# Editing a minibinder against the thioester hydrolase YbgC

An exposed β-strand edge poses a two-part chemical problem: its backbone needs hydrogen-bond partners, while the surrounding side chains need a complementary surface. On YbgC, an acyl-CoA thioester hydrolase from Pseudomonadota, those side chains are a mix of aromatic, aliphatic and charged groups. The starting 75-residue minibinder paired one strand with this edge and laid its first helix alongside.

Every structure and binding outcome here was computed, and none was measured.

Target sequence: MTNTAHIANAHHQWQVRVYWEDTDAGGIVFYANYLKFFERARTEWLRTLGLQQAHMQQALGGMFVVSDTSVRYHRPSRLDDALQIYTELVVCGKATLTLKQSAWLDTDLVSEARIRIGWVNSHTLKPTRLPSALLDTLVNAPRT

Starting binder: MKLNFKEKSRKLQEALIKMAEVADKYAKNKDMELNISAYFDDDGKFVAKFEVDSDDDDSDEIKEKFKEVVEEEFQ

Backbone model:
Amino acid sequence: MTNTAHIANAHHQWQVRVYWEDTDAGGIVFYANYLKFFERARTEWLRTLGLQQAHMQQALGGMFVVSDTSVRYHRPSRLDDALQIYTELVVCGKATLTLKQSAWLDTDLVSEARIRIGWVNSHTLKPTRLPSALLDTLVNAPRT
Amino acid sequence: MKLNFKEKSRKLQEALIKMAEVADKYAKNKDMELNISAYFDDDGKFVAKFEVDSDDDDSDEIKEKFKEVVEEEFQ
């Protein structure tokens, strides 16, 4: 599998500037903080679709919940780097989404992730089907 | 004890963070390729994996520290 296809198929690109708060004393980004970068990128992607995290619970009675995560780290990033985060919707199921995300410094792959998120009823906290309007929005989501 | 999906997601996120913190603490070579993953399998059992793409002694220490983190998270 090549990252060229992933970038070409991405639905969203978002930049993260690395600040001191993201790094250890030597200015190297903590591995754990890439999880935050990927989460921010997913949130921003959804917002471009008119899907605001705080409003989905009120408007649709549900929320996305992460159910599987795999992250691969290839090389470090540092203070002041501008990371480009790509998000691709790889599988859109009835109650789950599978996303591929990657973080790049210019042409260098820094980190990549595969994430499955599920739709759950916000009151019962049980998995449930994506509402049809949400499914239509995701299926028709533009690529970058 | 039965966790709801939100509680499962929190456990998964906490385990990923702890595994990443082990890598932050013990990785001596930041060019080392690492893979961390967490999920619940078909039987509902929590699974956490930490893989290092290296054969040196530093990778063995990281793998042992990962094992400790996984055991702590299953309690």

Each mutant was made from the best design so far, and its edits were carried forward only where stated.

## A20E, N35Q, A38R

Binder Ala20 lay against target Tyr31 and Ala32, Asn35 contacted target Ser70 and Arg72, and Ala38 paired backbones with target Thr69. The prediction was that binding fell sharply. No reliable pose emerged, perhaps because long, charged side chains did not fit where the alanines had been.

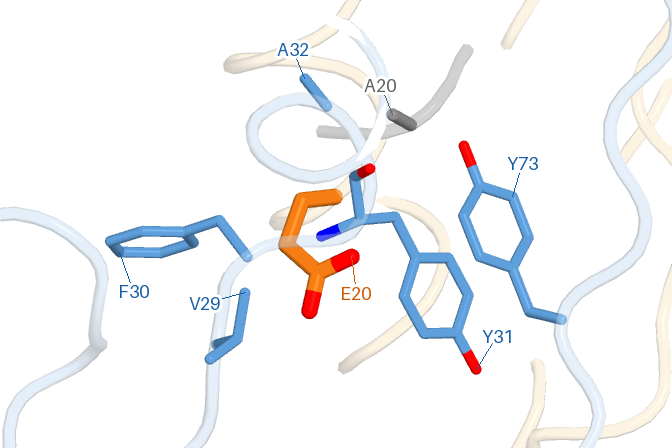
A20E near target Tyr31 and Ala32, with the old side chain gray, the new one orange and target residues blue. The close-ups each come from a single predicted structure, whose polar contacts are dashed; the text follows the consensus of the predictions, so the two can differ.

## N35E

On the binder's pairing strand, Asn35 hydrogen-bonded to target Ser70 and rested against Arg72. Relative to the start, N35E strengthened the predicted association. The glutamate formed a salt bridge with target Arg72, a plausible source of the gain. N35E was carried forward.

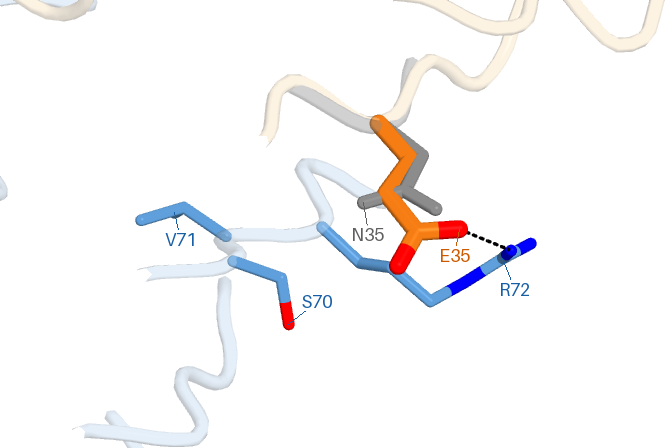
N35E beside target Ser70, Val71 and Arg72.

## F5I, L16E, L34D

Binder Phe5 covered target Val65, Ser67, Val120 and Pro127, Leu16 touched target Thr69, and Leu34 met target Tyr31 and Tyr73. Modelled binding deteriorated greatly. Glu16 and Asp34 gained hydrogen bonds to target Thr69 and Tyr31, respectively, but these probably could not repay the cost of stripping water from two carboxylates.

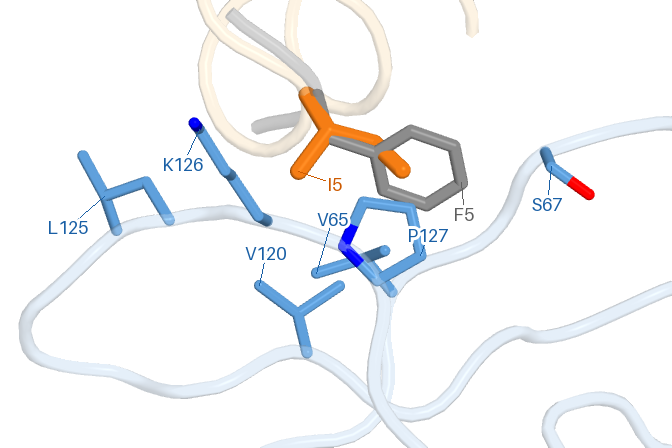
F5I among target Val65, Val120 and Pro127.

## F5S, L12F, A23L, Y39T

Binder Phe5 occupied the target's Val120 patch, Leu12 and Tyr39 touched target Asp68, and Ala23 met target Tyr31. Built into the best design so far, these edits preserved predicted binding. Ser5 gained a backbone hydrogen bond with target Leu125, Thr39 bonded to target Ser67 and Asp68, and Phe12 and Leu23 reached further, possibly offsetting the lost ring at position 5.

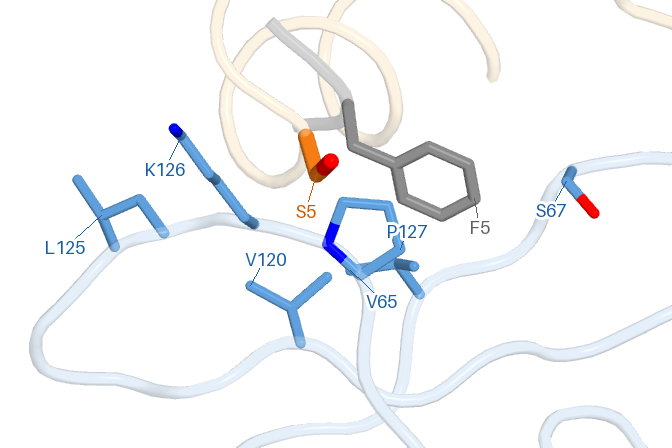
F5S near target Val120 and Leu125.

## L16K, K28Y, L34T

Binder Leu16 touched target Thr69, Lys28 in the loop formed a salt bridge with target Asp24, and Leu34 lay against target Tyr31 and Tyr73. The computed call was a large drop in binding. Tyr28 found no lasting contact, Thr34 kept only its backbone bond, and Lys16 brought charge beside target Leu35. Any of these could have contributed.

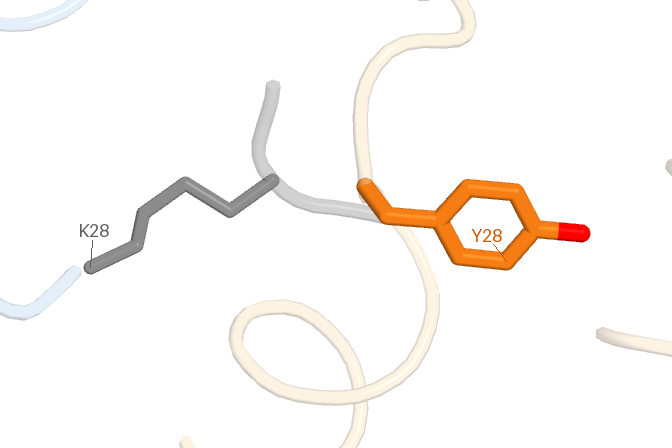
K28Y, with the old binder laid onto the new pose and no target residue close enough to draw.

## L16K, A23L, K28I

Binder Leu16 met target Thr69, Ala23 met target Tyr31, and Lys28 reached target Asp24, Ile28 and Tyr31. Relative to the best design so far, the mutant greatly weakened the predicted association. Leu23 and Ile28 added aromatic contacts, but binder Leu34 lost target Tyr73. Placing lysine beside the target's nonpolar Leu35 was again a suspect.

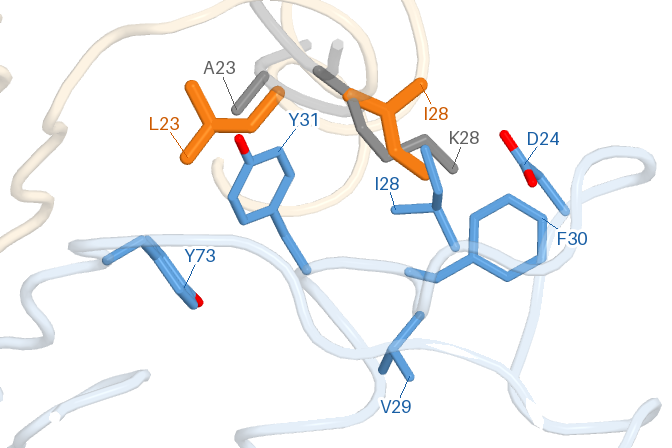
K28I and A23L near target Ile28, Phe30, Tyr31 and Tyr73.

## A20F, E35A, I36A

Binder Ala20 faced target Tyr31 and Ala32, Glu35 paired with target Arg72, and Ile36 leaned on target Tyr73. Predicted binding deteriorated steeply. Phe20 reached target Val71, but the alanines gave up the salt bridge and the Tyr73 contact. The backbone bond at binder position 36 survived, suggesting that strand pairing needed side-chain support.

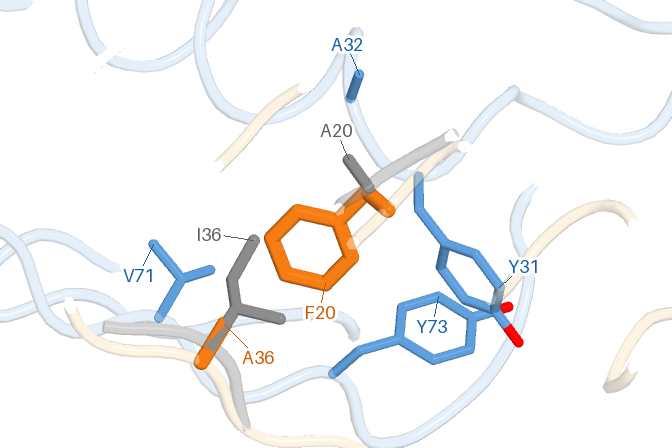
A20F and I36A near target Tyr31, Val71 and Tyr73.

## K28R, E33N, L34S, A38L

Binder Lys28 and Glu33 formed salt bridges with target Asp24 and Arg72, respectively, while Leu34 and Ala38 paired with the target strand. Together, the edits loosened modelled binding. Arg28 kept its bridge, Asn33 did not, and Ser34 lost the packing against target Tyr31 and Tyr73. Uncovering those rings was one likely cost.

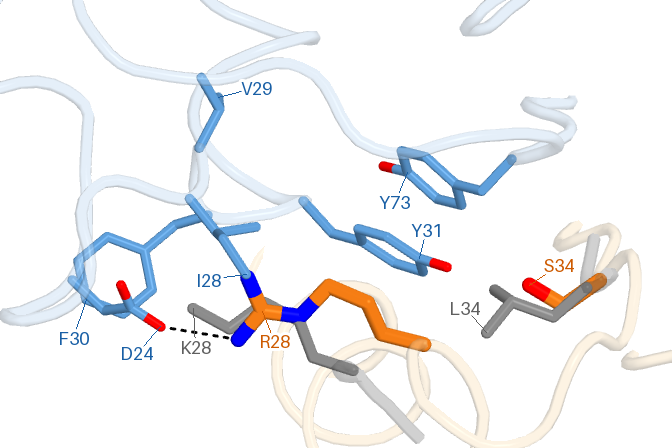
K28R and L34S near target Asp24, Tyr31 and Tyr73.

## L12I

From the binder helix, Leu12 touched target Ser67 and Asp68. The call for L12I was that predicted binding stayed flat. Ile12 retained only Ser67, so the Asp68 contact apparently mattered little.

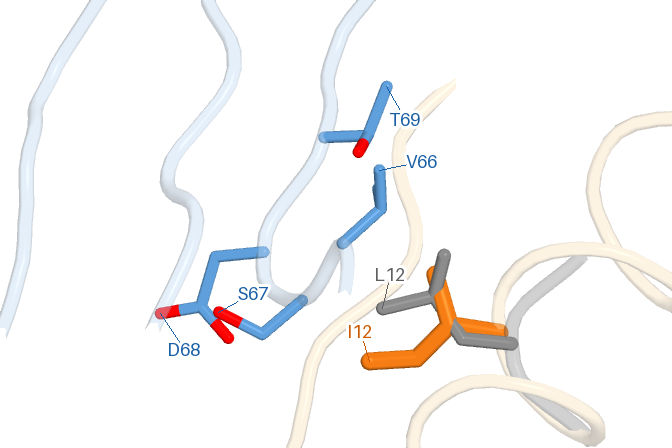
L12I beside target Ser67 and Asp68.

## K28R, E33Q, I36K

Binder Lys28 contacted target Asp24, Ile28 and Tyr31, Glu33 paired with target Arg72, and Ile36 touched target Tyr73. These edits left the computed association far weaker. Arg28 kept only its salt bridge, and Gln33 formed none. Lys36 hydrogen-bonded to target Tyr73, but its charge probably suited that partly nonpolar site poorly.

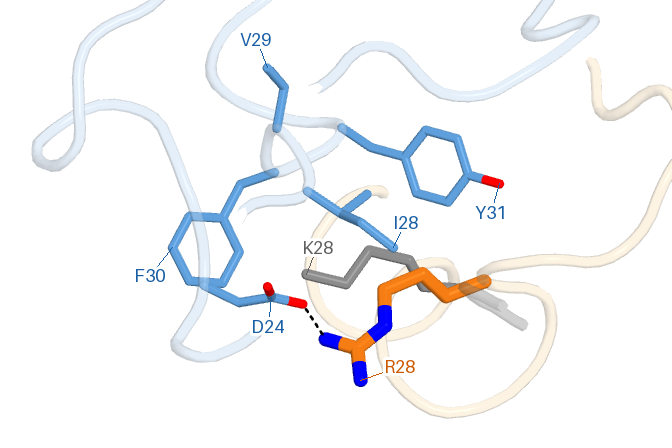
K28R near target Asp24, Ile28 and Tyr31.

## N29M, E33Y, E35H, Y39A

Binder Asn29 grazed target Asp24 and Ile28, both glutamates paired with target Arg72, and Tyr39 touched target Asp68. Predicted binding held steady. Tyr33 hydrogen-bonded to target Arg72 and His35 to target Ser70, perhaps compensating for the lost salt bridges. Ala39 still reached Asp68.

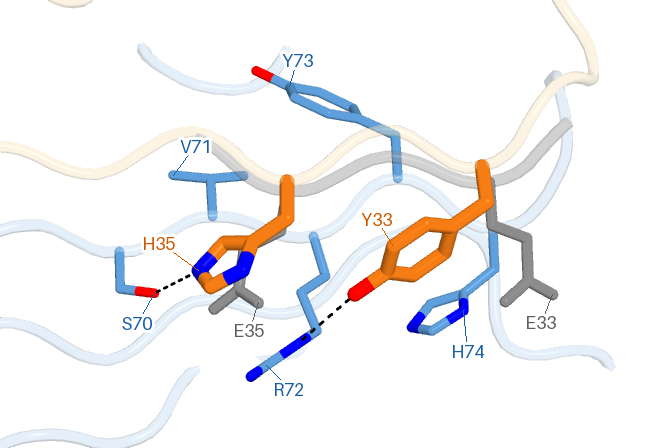
E33Y and E35H beside target Ser70, Arg72 and His74.

## F5E, L12F, A23Y, A38K

Binder Phe5 covered the target's Val120 patch, Leu12 and Ala38 lay along the target strand, and Ala23 touched target Tyr31. Introduced together, the edits severely loosened predicted binding. The binder could not be placed with confidence, so contacts offered no explanation. The new charges at positions 5 and 38 were possible causes.

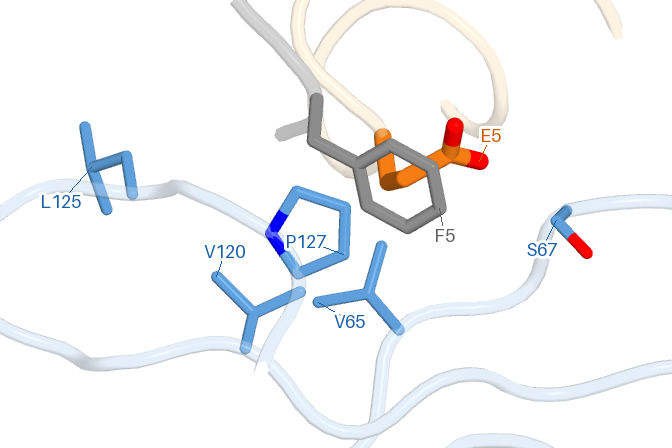
F5E laid onto the earlier design's pose, near target Val65, Val120 and Pro127.

## E33I

In the binder loop, Glu33 formed a salt bridge with target Arg72 and touched His74. The computed verdict was essentially unchanged binding. Ile33 kept only the His74 contact, suggesting that this bridge was dispensable.

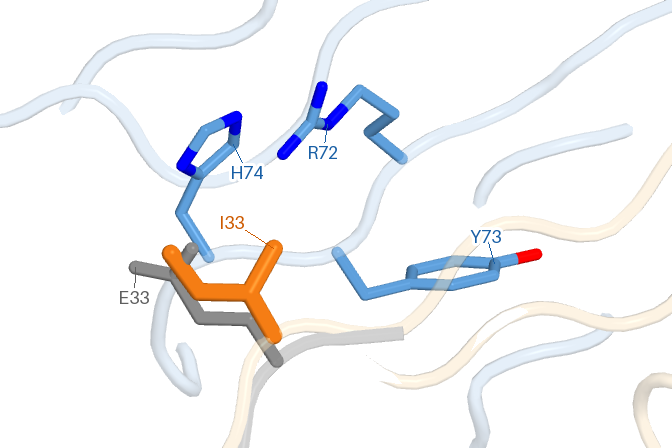
E33I beside target Arg72 and His74.

## L16M, K28L, M32Y

Binder Leu16 touched target Thr69, Lys28 contacted target Asp24, Ile28 and Tyr31, and Met32 had no stable partner. Relative to the best design so far, the mutant strengthened the predicted association.

Met16 additionally reached target Leu35 and Val71. Leu28 traded the salt bridge for packing that included target Phe30, while Tyr32 only brushed target Tyr73 and His74. Broader nonpolar coverage was the likely benefit, although no edit was tested alone. All three were carried forward.

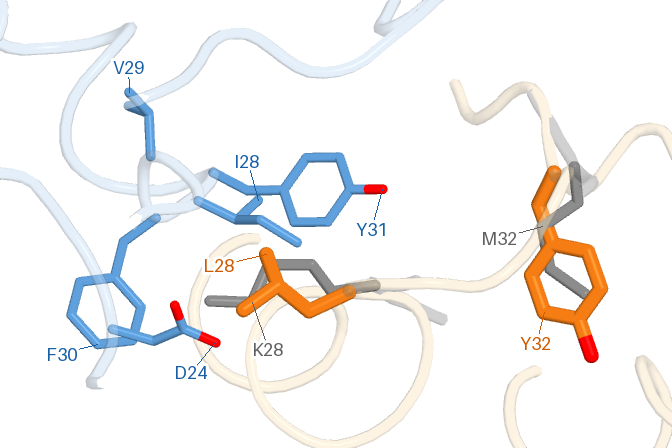
K28L and M32Y with target Asp24, Ile28, Phe30 and Tyr31.

## F5A, K6L, I17L

In the binder helix, Phe5 now rested only on target Pro127, while Lys6 and Ile17 skimmed target Met63 and Leu35, respectively. Modelled binding held level. Ala5 made a backbone hydrogen bond with target Leu125, and Leu6 settled against target Met63 and Leu125, but the new contacts brought no evident net benefit.

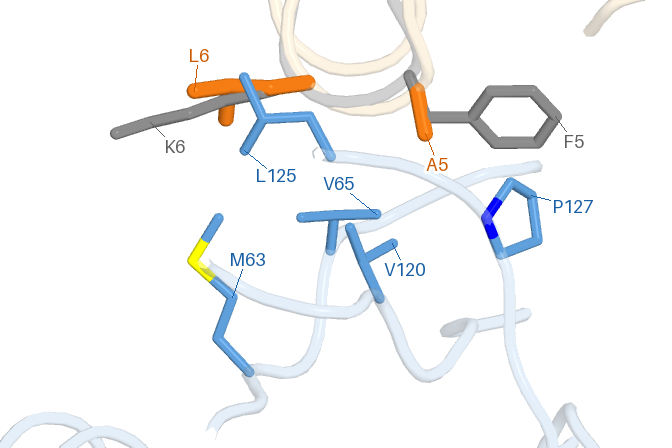
F5A and K6L near target Met63, Leu125 and Pro127.

## S9L, A27K, E33D, Y39H

Binder Ser9 hydrogen-bonded to the backbone of target Val66, while Ala27, Glu33 and Tyr39 touched target Tyr31, His74 and Asp68, respectively. In combination, the edits greatly loosened computed binding. Leu9 could not supply the hydroxyl bond, Lys27 lost its contact, and Asp33 barely reached the target. The missing hydrogen bond was a plausible contributor.

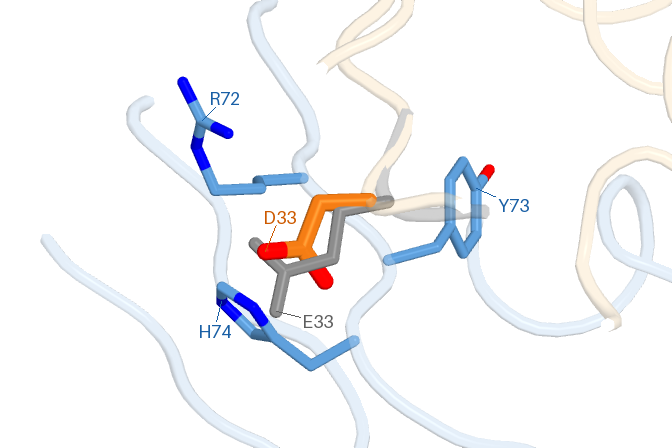
E33D near target Arg72, Tyr73 and His74.

## L28M, N29V, E35Y, I36W

Binder Leu28 and Asn29 touched the target loop around Ile28, Glu35 bonded to target Ser70 and Arg72, and Ile36 met target Tyr73. The prediction put binding far lower. Met28 kept its contacts, but Val29 disengaged and Tyr35 lost both polar interactions. Bulky Trp36 may also have disturbed the fit, since binder Met16 lost target Leu35.

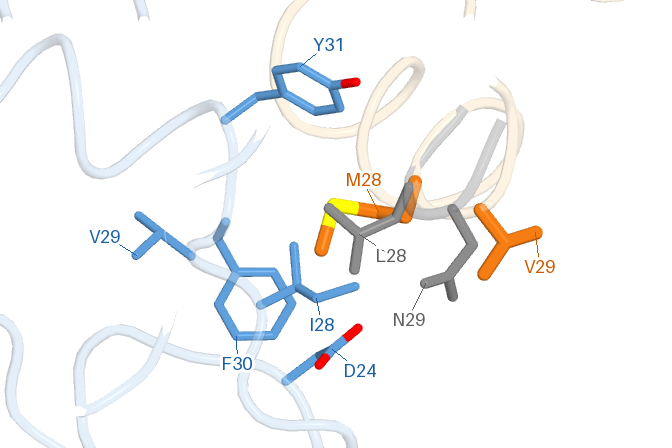
L28M and N29V near target Asp24, Ile28 and Phe30.

## F5A, K6L, V52I, D60A

Binder Phe5 touched target Pro127 and Lys6 grazed target Met63. Val52 and Asp60, in the binder's second strand and second helix, had no lasting target contact. Predicted binding improved over the best design so far.

Ala5 again bonded to the backbone of target Leu125, Leu6 covered target Met63 and Leu125, and binder Asn29 gained a hydrogen bond to target Asp24. Because F5A and K6L had been neutral alongside I17L, the other two edits may have helped indirectly, or I17L may have masked a gain. All four were carried forward.

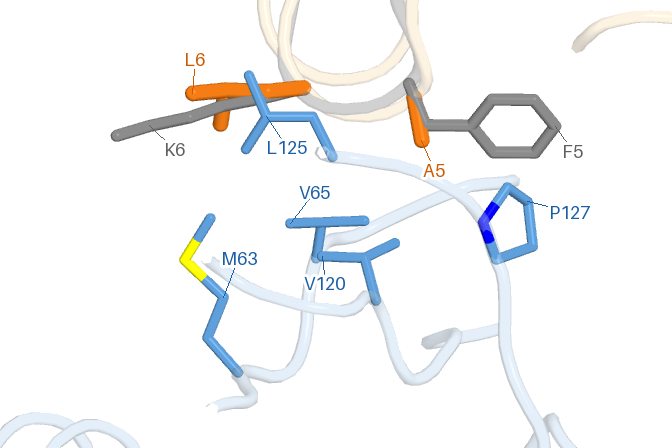
F5A and K6L beside target Met63, Val120 and Leu125.

## L12F, A27L, A38L, Y39I

Binder Leu12 touched target Val66 and Ser67, Ala27 grazed target Tyr31, Ala38 paired with target Thr69, and Tyr39 met target Asp68. Added to the best design so far, these edits sharply loosened predicted binding. The contacts did not explain this, as Phe12 gained some and the rest persisted. Crowding at binder position 38 was possible, since every mutant that enlarged it had fared worse.

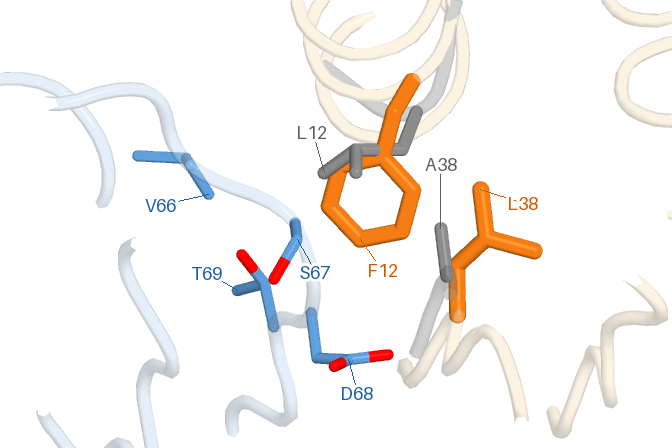
L12F and A38L along target Val66, Ser67, Asp68 and Thr69.

## The final design

The best design overall carried F5A, K6L, L16M, K28L, M32Y, N35E, V52I and D60A. Its predicted binding was far better than that of the start, and its interface was modelled with confidence.

Final binder: MKLNALEKSRKLQEAMIKMAEVADKYALNKDYELEISAYFDDDGKFVAKFEIDSDDDDSAEIKEKFKEVVEEEFQ

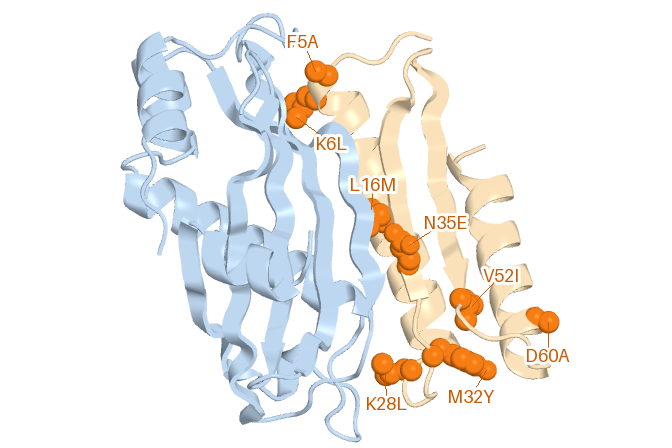
The final complex, with the target pale blue, the binder pale orange and side chains that differ from the start as orange spheres.

## What this target wants from a binder

The predictions favored a binder strand whose Leu34, Ile36 and Ala38 paired backbones with target Tyr73, Val71 and Thr69. Positions 34 and 36 did best with medium-sized aliphatic side chains, and position 38 with a small one. Glutamate at 35, facing target Arg72, gave the only gain traced to a single edit, although histidine was tolerated alongside other changes.

Around that strand, the predictions favored nonpolar coverage: binder Met16 against target Leu35 and Val71, Leu28 against target Ile28, Phe30 and Tyr31, and Leu6 against target Met63 and Leu125. The best design also kept a small Ala20, and its Ser9 and Asp24 hydrogen-bonded to the target backbone. Binder positions 5, 12, 33 and 39 accepted several side chains.

The predictions disfavored charge at binder position 16, polar replacements at 34, shrinking, charging or enlarging 36, added bulk at 20 or 38, and loss of the Ser9 hydroxyl. Each of these warnings came from combined edits and remained an inference.